The starting design was a minibinder of 89 residues, set against bacterial holo-[acyl-carrier-protein] synthase.

Target sequence: MRVKCGVDIIEISRVQKSIDNLGVSFLNKIFTEKEIEYCEKKGKSRYEHYAARFAVKEAVFKAISKTLEDKYSISWKNIETTNDEQGRPRVEITNINNNIIEDIDISISHCKEYAIANAVVVLNN

Starting binder: SEELIKELKELIEELKKSEKEIGKVSPEGARFARKIIKAYDEGDLYKLLANSFRLDDIRERYGKRGKRFQRLIRRLSRTAIKIFMLIRN

This is the structural model for those sequences.
Amino acid sequence: MRVKCGVDIIEISRVQKSIDNLGVSFLNKIFTEKEIEYCEKKGKSRYEHYAARFAVKEAVFKAISKTLEDKYSISWKNIETTNDEQGRPRVEITNINNNIIEDIDISISHCKEYAIANAVVVLNN
Amino acid sequence: SEELIKELKELIEELKKSEKEIGKVSPEGARFARKIIKAYDEGDLYKLLANSFRLDDIRERYGKRGKRFQRLIRRLSRTAIKIFMLIRN
């Protein structure tokens, strides 16, 4: 059993600046429709939720990238954060061999200025 | 970080070498490539990122002949996004 982890921390204001300056083009390149819908429902607090989802994408990518044959074949949208019925964040990964990953879990935290995400991945041997 | 900046520089150099061949497949792609190179030389990360998205949006038009360029374009846009999001001005 092999366990890999990744962590990423992002300044929420930089995510806001990216969205405000690059607009829908930036959103559509990085985030799925489901992620955009979820974040936009948060209104004024949407930027922390976007930052959290970006941090998840980076944390997961760091955890799995050495295992991938070509890490650049996976896009930002292939790592999607959703929320379960209890509101807990979950991650789905597409465009990879499903036999590589046995299990994955994520955790998100944020304060006024920063969002952080951790990913723990259990790899199949 | 220093590694991301080094990687961006290497990708820009590879883009410079590839511009003419990109133009054979897509004149529009070569125009975006030149804008990316100019934006890099001017230190304009916003223009670099915006044009990298435009180049990435048309990558599928390169077909089988352009698979090498598709990988370069994806690496470039990913690296530029990370620099934009992580490096403080």

Every structure and every effect on binding that follows was predicted by computer, and none was measured.

Let's picture how the binder sat. Its third helix lay along the target's Asn21 to Lys29, with the binder's Asp56 and Asp57 forming salt bridges to that lysine. Its fourth helix ran from the target's Asp70 and Tyr72, across an aromatic patch of Phe26, Phe54 and Trp76, to Arg14. This was our first working design, meaning the best so far, on which each step was built and against which it was judged.

## Step 1: Positions 78 and 85

We begin with two binder edits, arginine 78 to glutamate and methionine 85 to glutamine. Arg78 had paired with the target's Glu58 and rested on Phe61, Tyr72 and Trp76. Met85 had nestled among the target's Ile10, Val15, Phe26 and Phe54, its backbone hydrogen-bonded to Arg14.

The result was a large predicted loss, and the binder could not be placed reliably. An acid facing Glu58 and an amide among hydrophobic groups were both plausible causes.

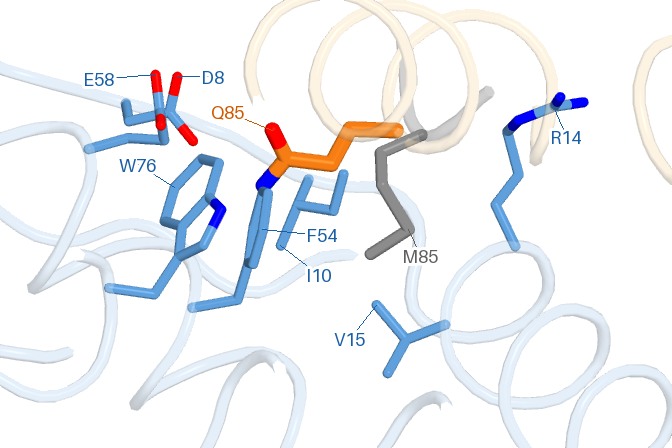
Methionine 85 to glutamine, overlaid on the earlier pose, with the old side chain gray, the new one orange, and target residues including Ile10, Val15 and Phe54 blue. Here and below, any dashes link polar atoms that lie close in one sampled model; the description keeps to bonds found in a majority of the models.

## Step 2: Position 53

Next came phenylalanine 53 to tyrosine, adding a hydroxyl to a ring that lay against the target's Ser25, Phe26 and Lys29.

This variant scored far below the working design, and its pose was uncertain. Perhaps the hydroxyl lacked room or a hydrogen-bonding partner.

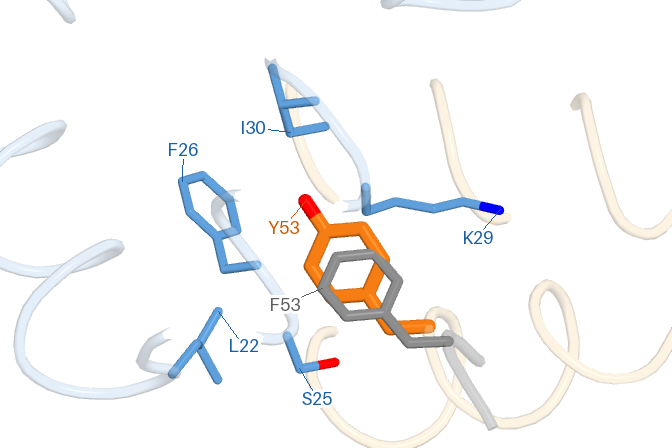
Phenylalanine 53 to tyrosine, beside the target's Ser25, Phe26 and Lys29.

## Step 3: Positions 53 and 78

This step combined phenylalanine 53 to arginine with arginine 78 to lysine. The old residues had touched the target around Lys29 and Glu58, respectively.

Together they were predicted to weaken binding sharply, and no dependable pose emerged. The target's Lys29 may have repelled Arg53, while Lys78 lacked arginine's flat end for lying against rings. The two effects could not be separated.

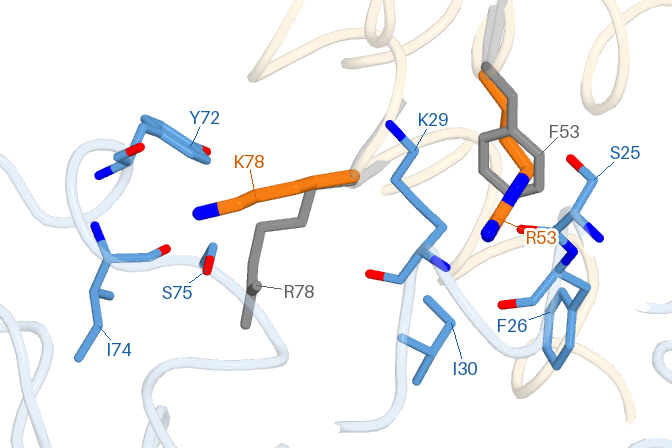
Phenylalanine 53 to arginine and arginine 78 to lysine, overlaid on the earlier pose near the target's Phe26, Lys29 and Tyr72.

## Step 4: Position 82

Now take lysine 82 to tyrosine. The lysine had leaned on the target's Glu58 and formed a salt bridge with it.

The variant was expected to be a weaker binder. Losing the charge pair might have mattered, though there was no trustworthy pose to check. The starting sequence remained the working design.

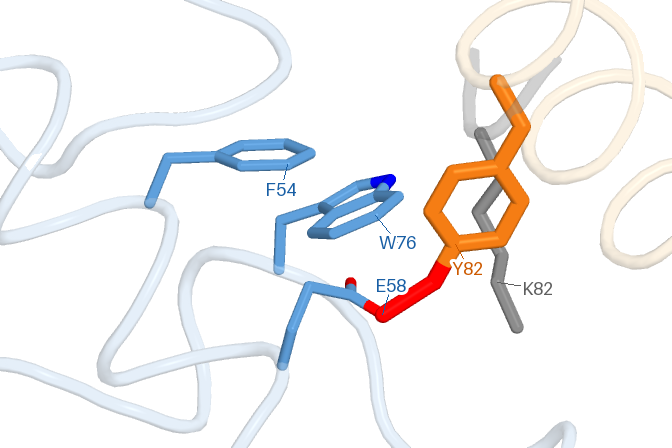
Lysine 82 to tyrosine, with the target's Phe54, Glu58 and Trp76.

## Step 5: Positions 46 and 87

Here the edits were tyrosine 46 to lysine and isoleucine 87 to glutamine. Tyr46 had touched and hydrogen-bonded to the target's Asn21. Ile87, in the loop after the fourth helix, had bonded through its backbone to the target's Arg14.

The pair brought a predicted gain, and both were kept. Lys46 bonded to the backbone of the target's Asn21 and lay along Leu22, while Gln87 preserved the Arg14 bond. Elsewhere, the binder's Phe84 lost its own bond to Arg14, and its Lys82 sat less snugly on the target's Glu58. The new contacts of Lys46 may have helped, but neither edit was tried alone.

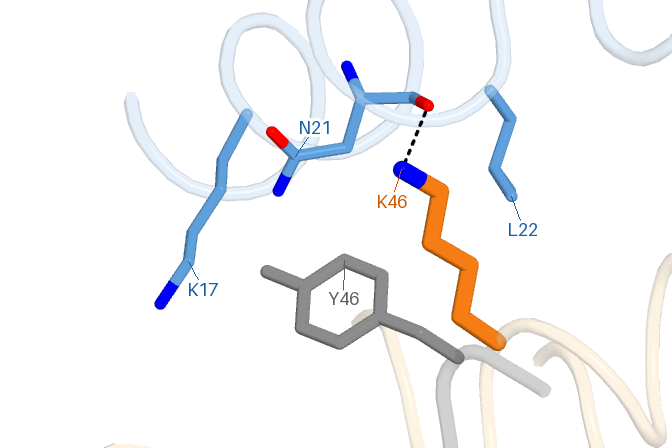
Tyrosine 46 to lysine, near the target's Lys17, Asn21 and Leu22.

## Step 6: Position 81

Isoleucine 81 to leucine moved a branch on a side chain that, in the working design, touched the target's Ile30 and Trp76.

This was predicted to strengthen binding and was carried forward. Leu81 met the target's Phe26, Phe54 and Trp76, suggesting a better fit to the aromatic patch. The binder's Arg78 gained a hydrogen bond to the target's Ile74 backbone, and the binder's Met85 backbone regained one to Arg14, although Lys82 lost its salt bridge.

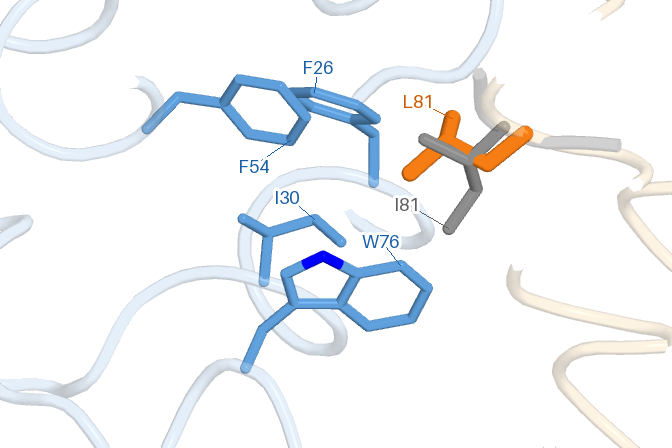
Isoleucine 81 to leucine, among the target's Phe26, Ile30, Phe54 and Trp76.

## Step 7: Position 81

Staying at that spot, we come to leucine 81 to methionine, replacing the residue that sat on the target's Phe26, Phe54 and Trp76.

Methionine scored below leucine, which stayed. It reached the same rings and the target's Ile30 too, but the hydrogen bonds just gained disappeared. So touching more residues was not enough. The longer, more flexible chain may have shifted how the helix sat.

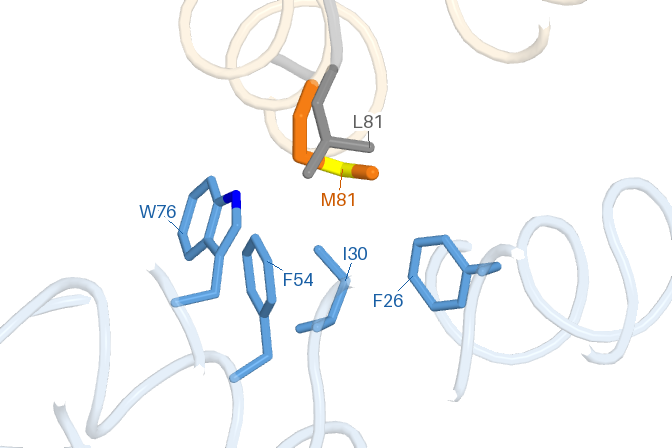
Leucine 81 to methionine, among the target's Phe26, Ile30, Phe54 and Trp76.

## Step 8: Position 53

Phenylalanine 53 to asparagine put a small amide in place of a ring then resting on the target's Lys29.

A predicted loss followed. Asn53 still touched Lys29 and the binder's Lys82 recovered its salt bridge, but Arg78 let go of the target's Ile74 backbone. Asparagine probably covered the lysine's hydrocarbon stem less well than the ring had.

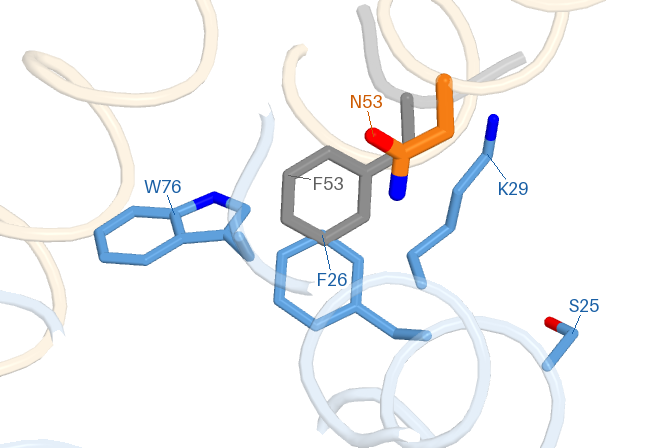
Phenylalanine 53 to asparagine, with the target's Phe26, Lys29 and Trp76.

## Step 9: Positions 56 and 85

Aspartate 56 to glutamate came with methionine 85 to tyrosine. Asp56 had paired with the target's Lys29, and the Met85 side chain had contacted the target's Ile10, Val15 and Phe54.

This design was expected to be a much weaker binder, and its placement was unresolved. A rigid tyrosine may not have fitted methionine's niche, though the longer acid could also have contributed.

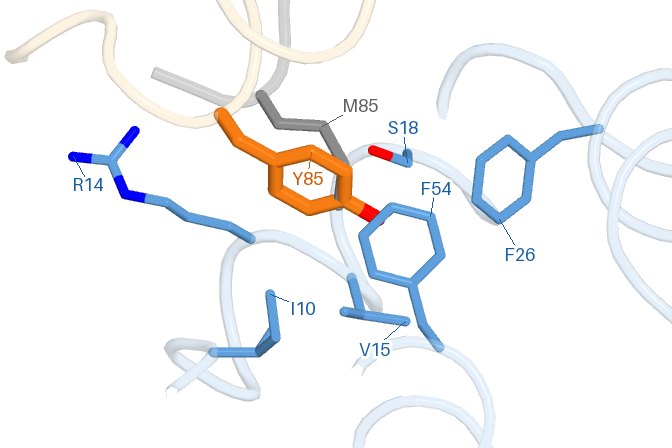
Methionine 85 to tyrosine, near the target's Ile10, Val15 and Phe54.

## Step 10: Position 50

Consider alanine 50 to leucine. This small residue on the third helix had made no lasting contact with the target.

The variant scored above the working design and replaced it. Leu50 reached the target's Leu22, probably burying hydrophobic surface that alanine was too short to cover.

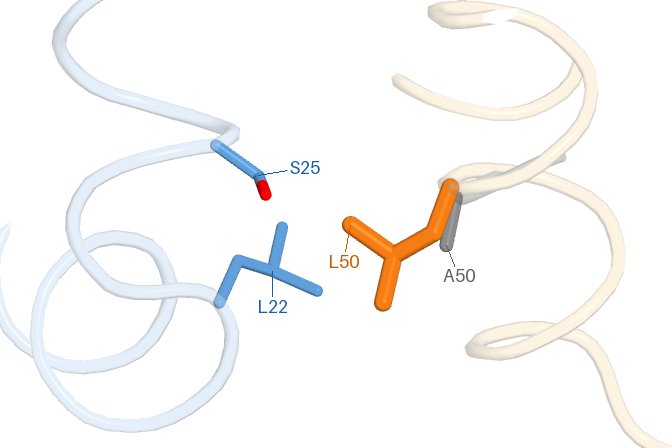
Alanine 50 to leucine, beside the target's Leu22 and Ser25.

## Step 11: Positions 53 and 78

Phenylalanine 53 to tyrosine was now paired with arginine 78 to glutamate. Phe53 had touched the target's Ser25 and Lys29, and Arg78 had engaged the target's Glu58, Phe61, Tyr72 and Trp76.

The predicted loss was large. Tyr53 kept the ring's contacts, but Glu78 had no salt bridge and only grazed Tyr72 and Trp76, and the binder's Leu81 came away from Trp76. Charge reversal was a likely cause, but remember that Tyr53 alone had also scored far below phenylalanine.

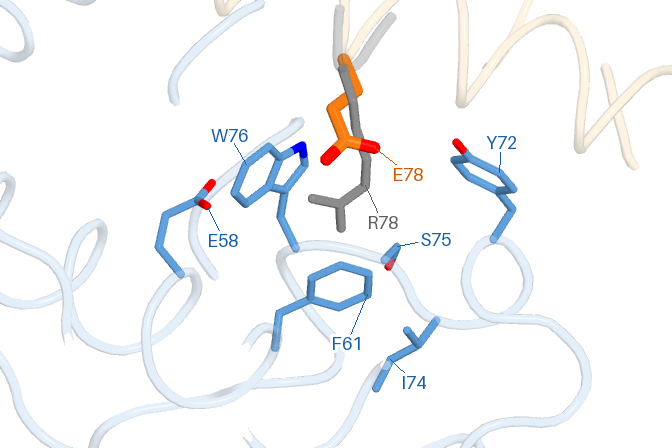
Arginine 78 to glutamate, with the target's Glu58, Phe61, Tyr72 and Trp76.

## Step 12: Position 86

Leucine 86 to glutamate changed a residue whose backbone hydrogen-bonded to the target's Arg14.

Predicted binding was essentially unchanged, and leucine stayed. Glu86 made the same bond, so the side chain presumably mattered little to this contact.

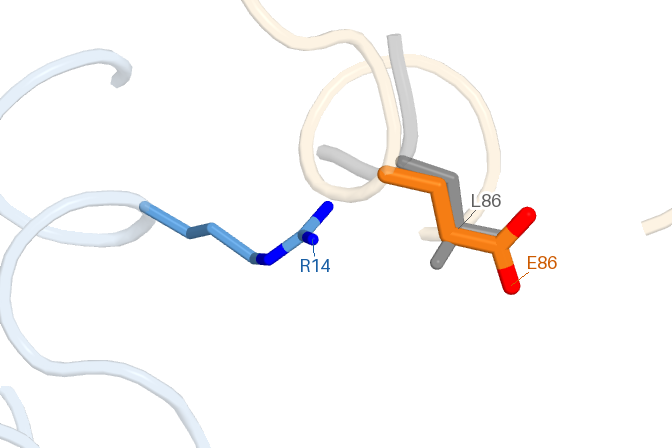
Leucine 86 to glutamate, beside the target's Arg14.

## Step 13: Positions 59 and 84

This step joined arginine 59 to leucine with phenylalanine 84 to tyrosine. Arg59 had no regular partner on the target, while Phe84 lay on the target's Ser18 and Leu22.

The variant was expected to be a stronger binder and became the working design. Tyr84 kept those contacts and added a hydrogen bond to the target's Asn21, while Leu59 stayed out of the interface. The binder's Phe53 and Ser77 picked up the target's Phe26 and Trp76, respectively, and its Arg74 lost touch with the target's Tyr72 and Ser75. The new hydrogen bond was a tempting explanation, but an indirect effect of Leu59 remained possible.

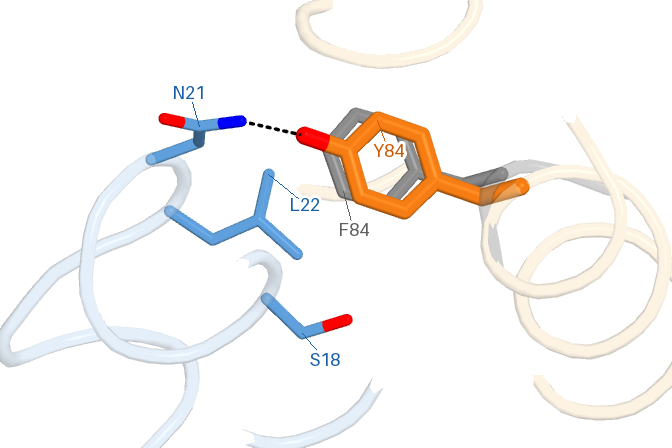
Phenylalanine 84 to tyrosine, with the target's Ser18, Asn21 and Leu22.

## Step 14: Positions 71 and 78

Then came arginine 71 to lysine and arginine 78 to asparagine. Arg71 had paired with the target's Asp70 and touched Tyr72. Arg78 had held the target's Glu58, the nearby rings and the Ile74 backbone.

These edits were predicted to weaken binding greatly. Lys71 preserved its salt bridge, but Asn78 retained only the target's Tyr72 and Trp76, and the binder's Phe53 and Ser77 slipped off Trp76. That pointed toward position 78 without isolating it.

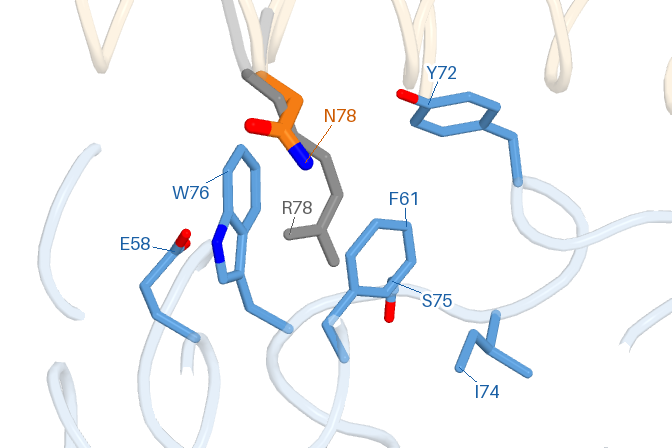
Arginine 78 to asparagine, near the target's Glu58, Tyr72, Ile74 and Trp76.

## Step 15: Position 85

Methionine 85 to alanine shortened the side chain lying among the target's Ile10, Val15, Phe26 and Phe54.

It scored below the working design. The backbone bond to the target's Arg14 survived, but the hydrophobic contacts vanished, as did the bond from the binder's Arg78 to the target's Ile74. Methionine's value therefore seemed to lie in filling that niche.

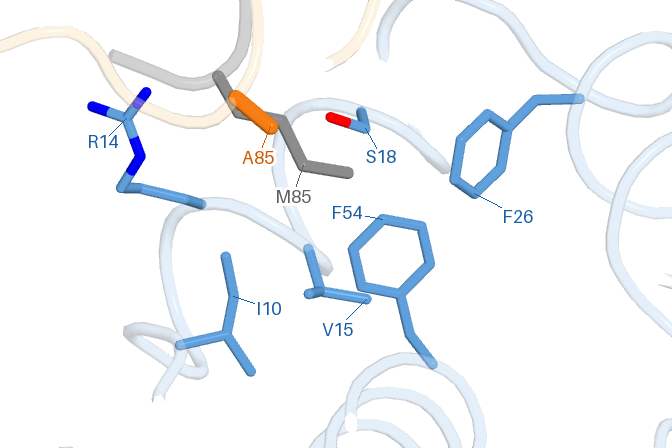
Methionine 85 to alanine, among the target's Ile10, Val15, Phe26 and Phe54.

## Step 16: Position 74

Arginine 74 to asparagine replaced a residue hydrogen-bonded to the backbone of the target's Ser73.

The two designs scored about level, so arginine remained. Asn74 bonded to the target's Tyr72 backbone instead, which may have compensated. The binder's Phe53 traded the target's Trp76 for Ser25, and its Gln87 lost the bond to the target's Arg14.

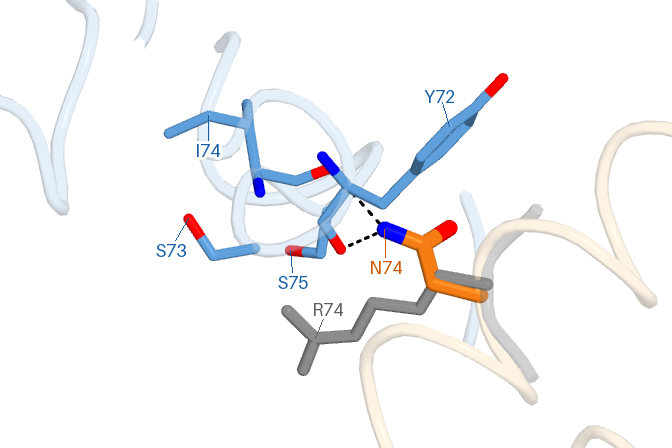
Arginine 74 to asparagine, beside the target's Tyr72 and Ser73.

## The overall picture

The best design was the one from step 13, which scored far above the start and had a confidently predicted interface. It carried tyrosine 46 to lysine, alanine 50 to leucine, arginine 59 to leucine, isoleucine 81 to leucine, phenylalanine 84 to tyrosine and isoleucine 87 to glutamine.

Final binder: SEELIKELKELIEELKKSEKEIGKVSPEGARFARKIIKAYDEGDLKKLLLNSFRLDDILERYGKRGKRFQRLIRRLSRTALKIYMLQRN

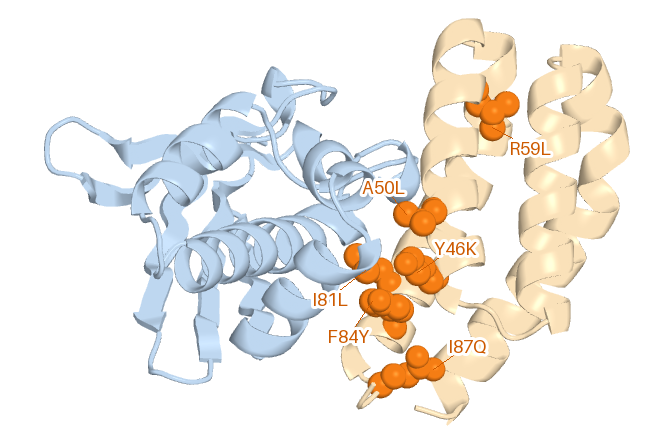
The whole final complex, with the target pale blue, the binder pale orange and side chains that differ from the start as orange spheres.

So what did this target want? The predictions favored well-fitted hydrophobic residues at the heart of the binder's interface: phenylalanine at 53 against the target's Lys29, leucine at 81 on the aromatic patch, and methionine at 85 beside the target's Ile10 and Val15. They also favored arginine at 78, between the target's Glu58 and its rings, although that position was never edited alone.

Around the target's Asn21 and Leu22, they favored leucine at binder position 50 and, from paired edits, lysine at 46 and tyrosine at 84. The binder also kept acids facing the target's Lys29, a positive charge facing Asp70, and backbone bonds to Arg14, while its positions 74 and 86 tolerated the edits tried.

The predictions argued against polar replacements at 53, methionine at 81, tyrosine at 82 and alanine at 85. With less certainty, they also argued against polar or bulky residues at 85, and against shortening the side chain or reversing the charge at 78.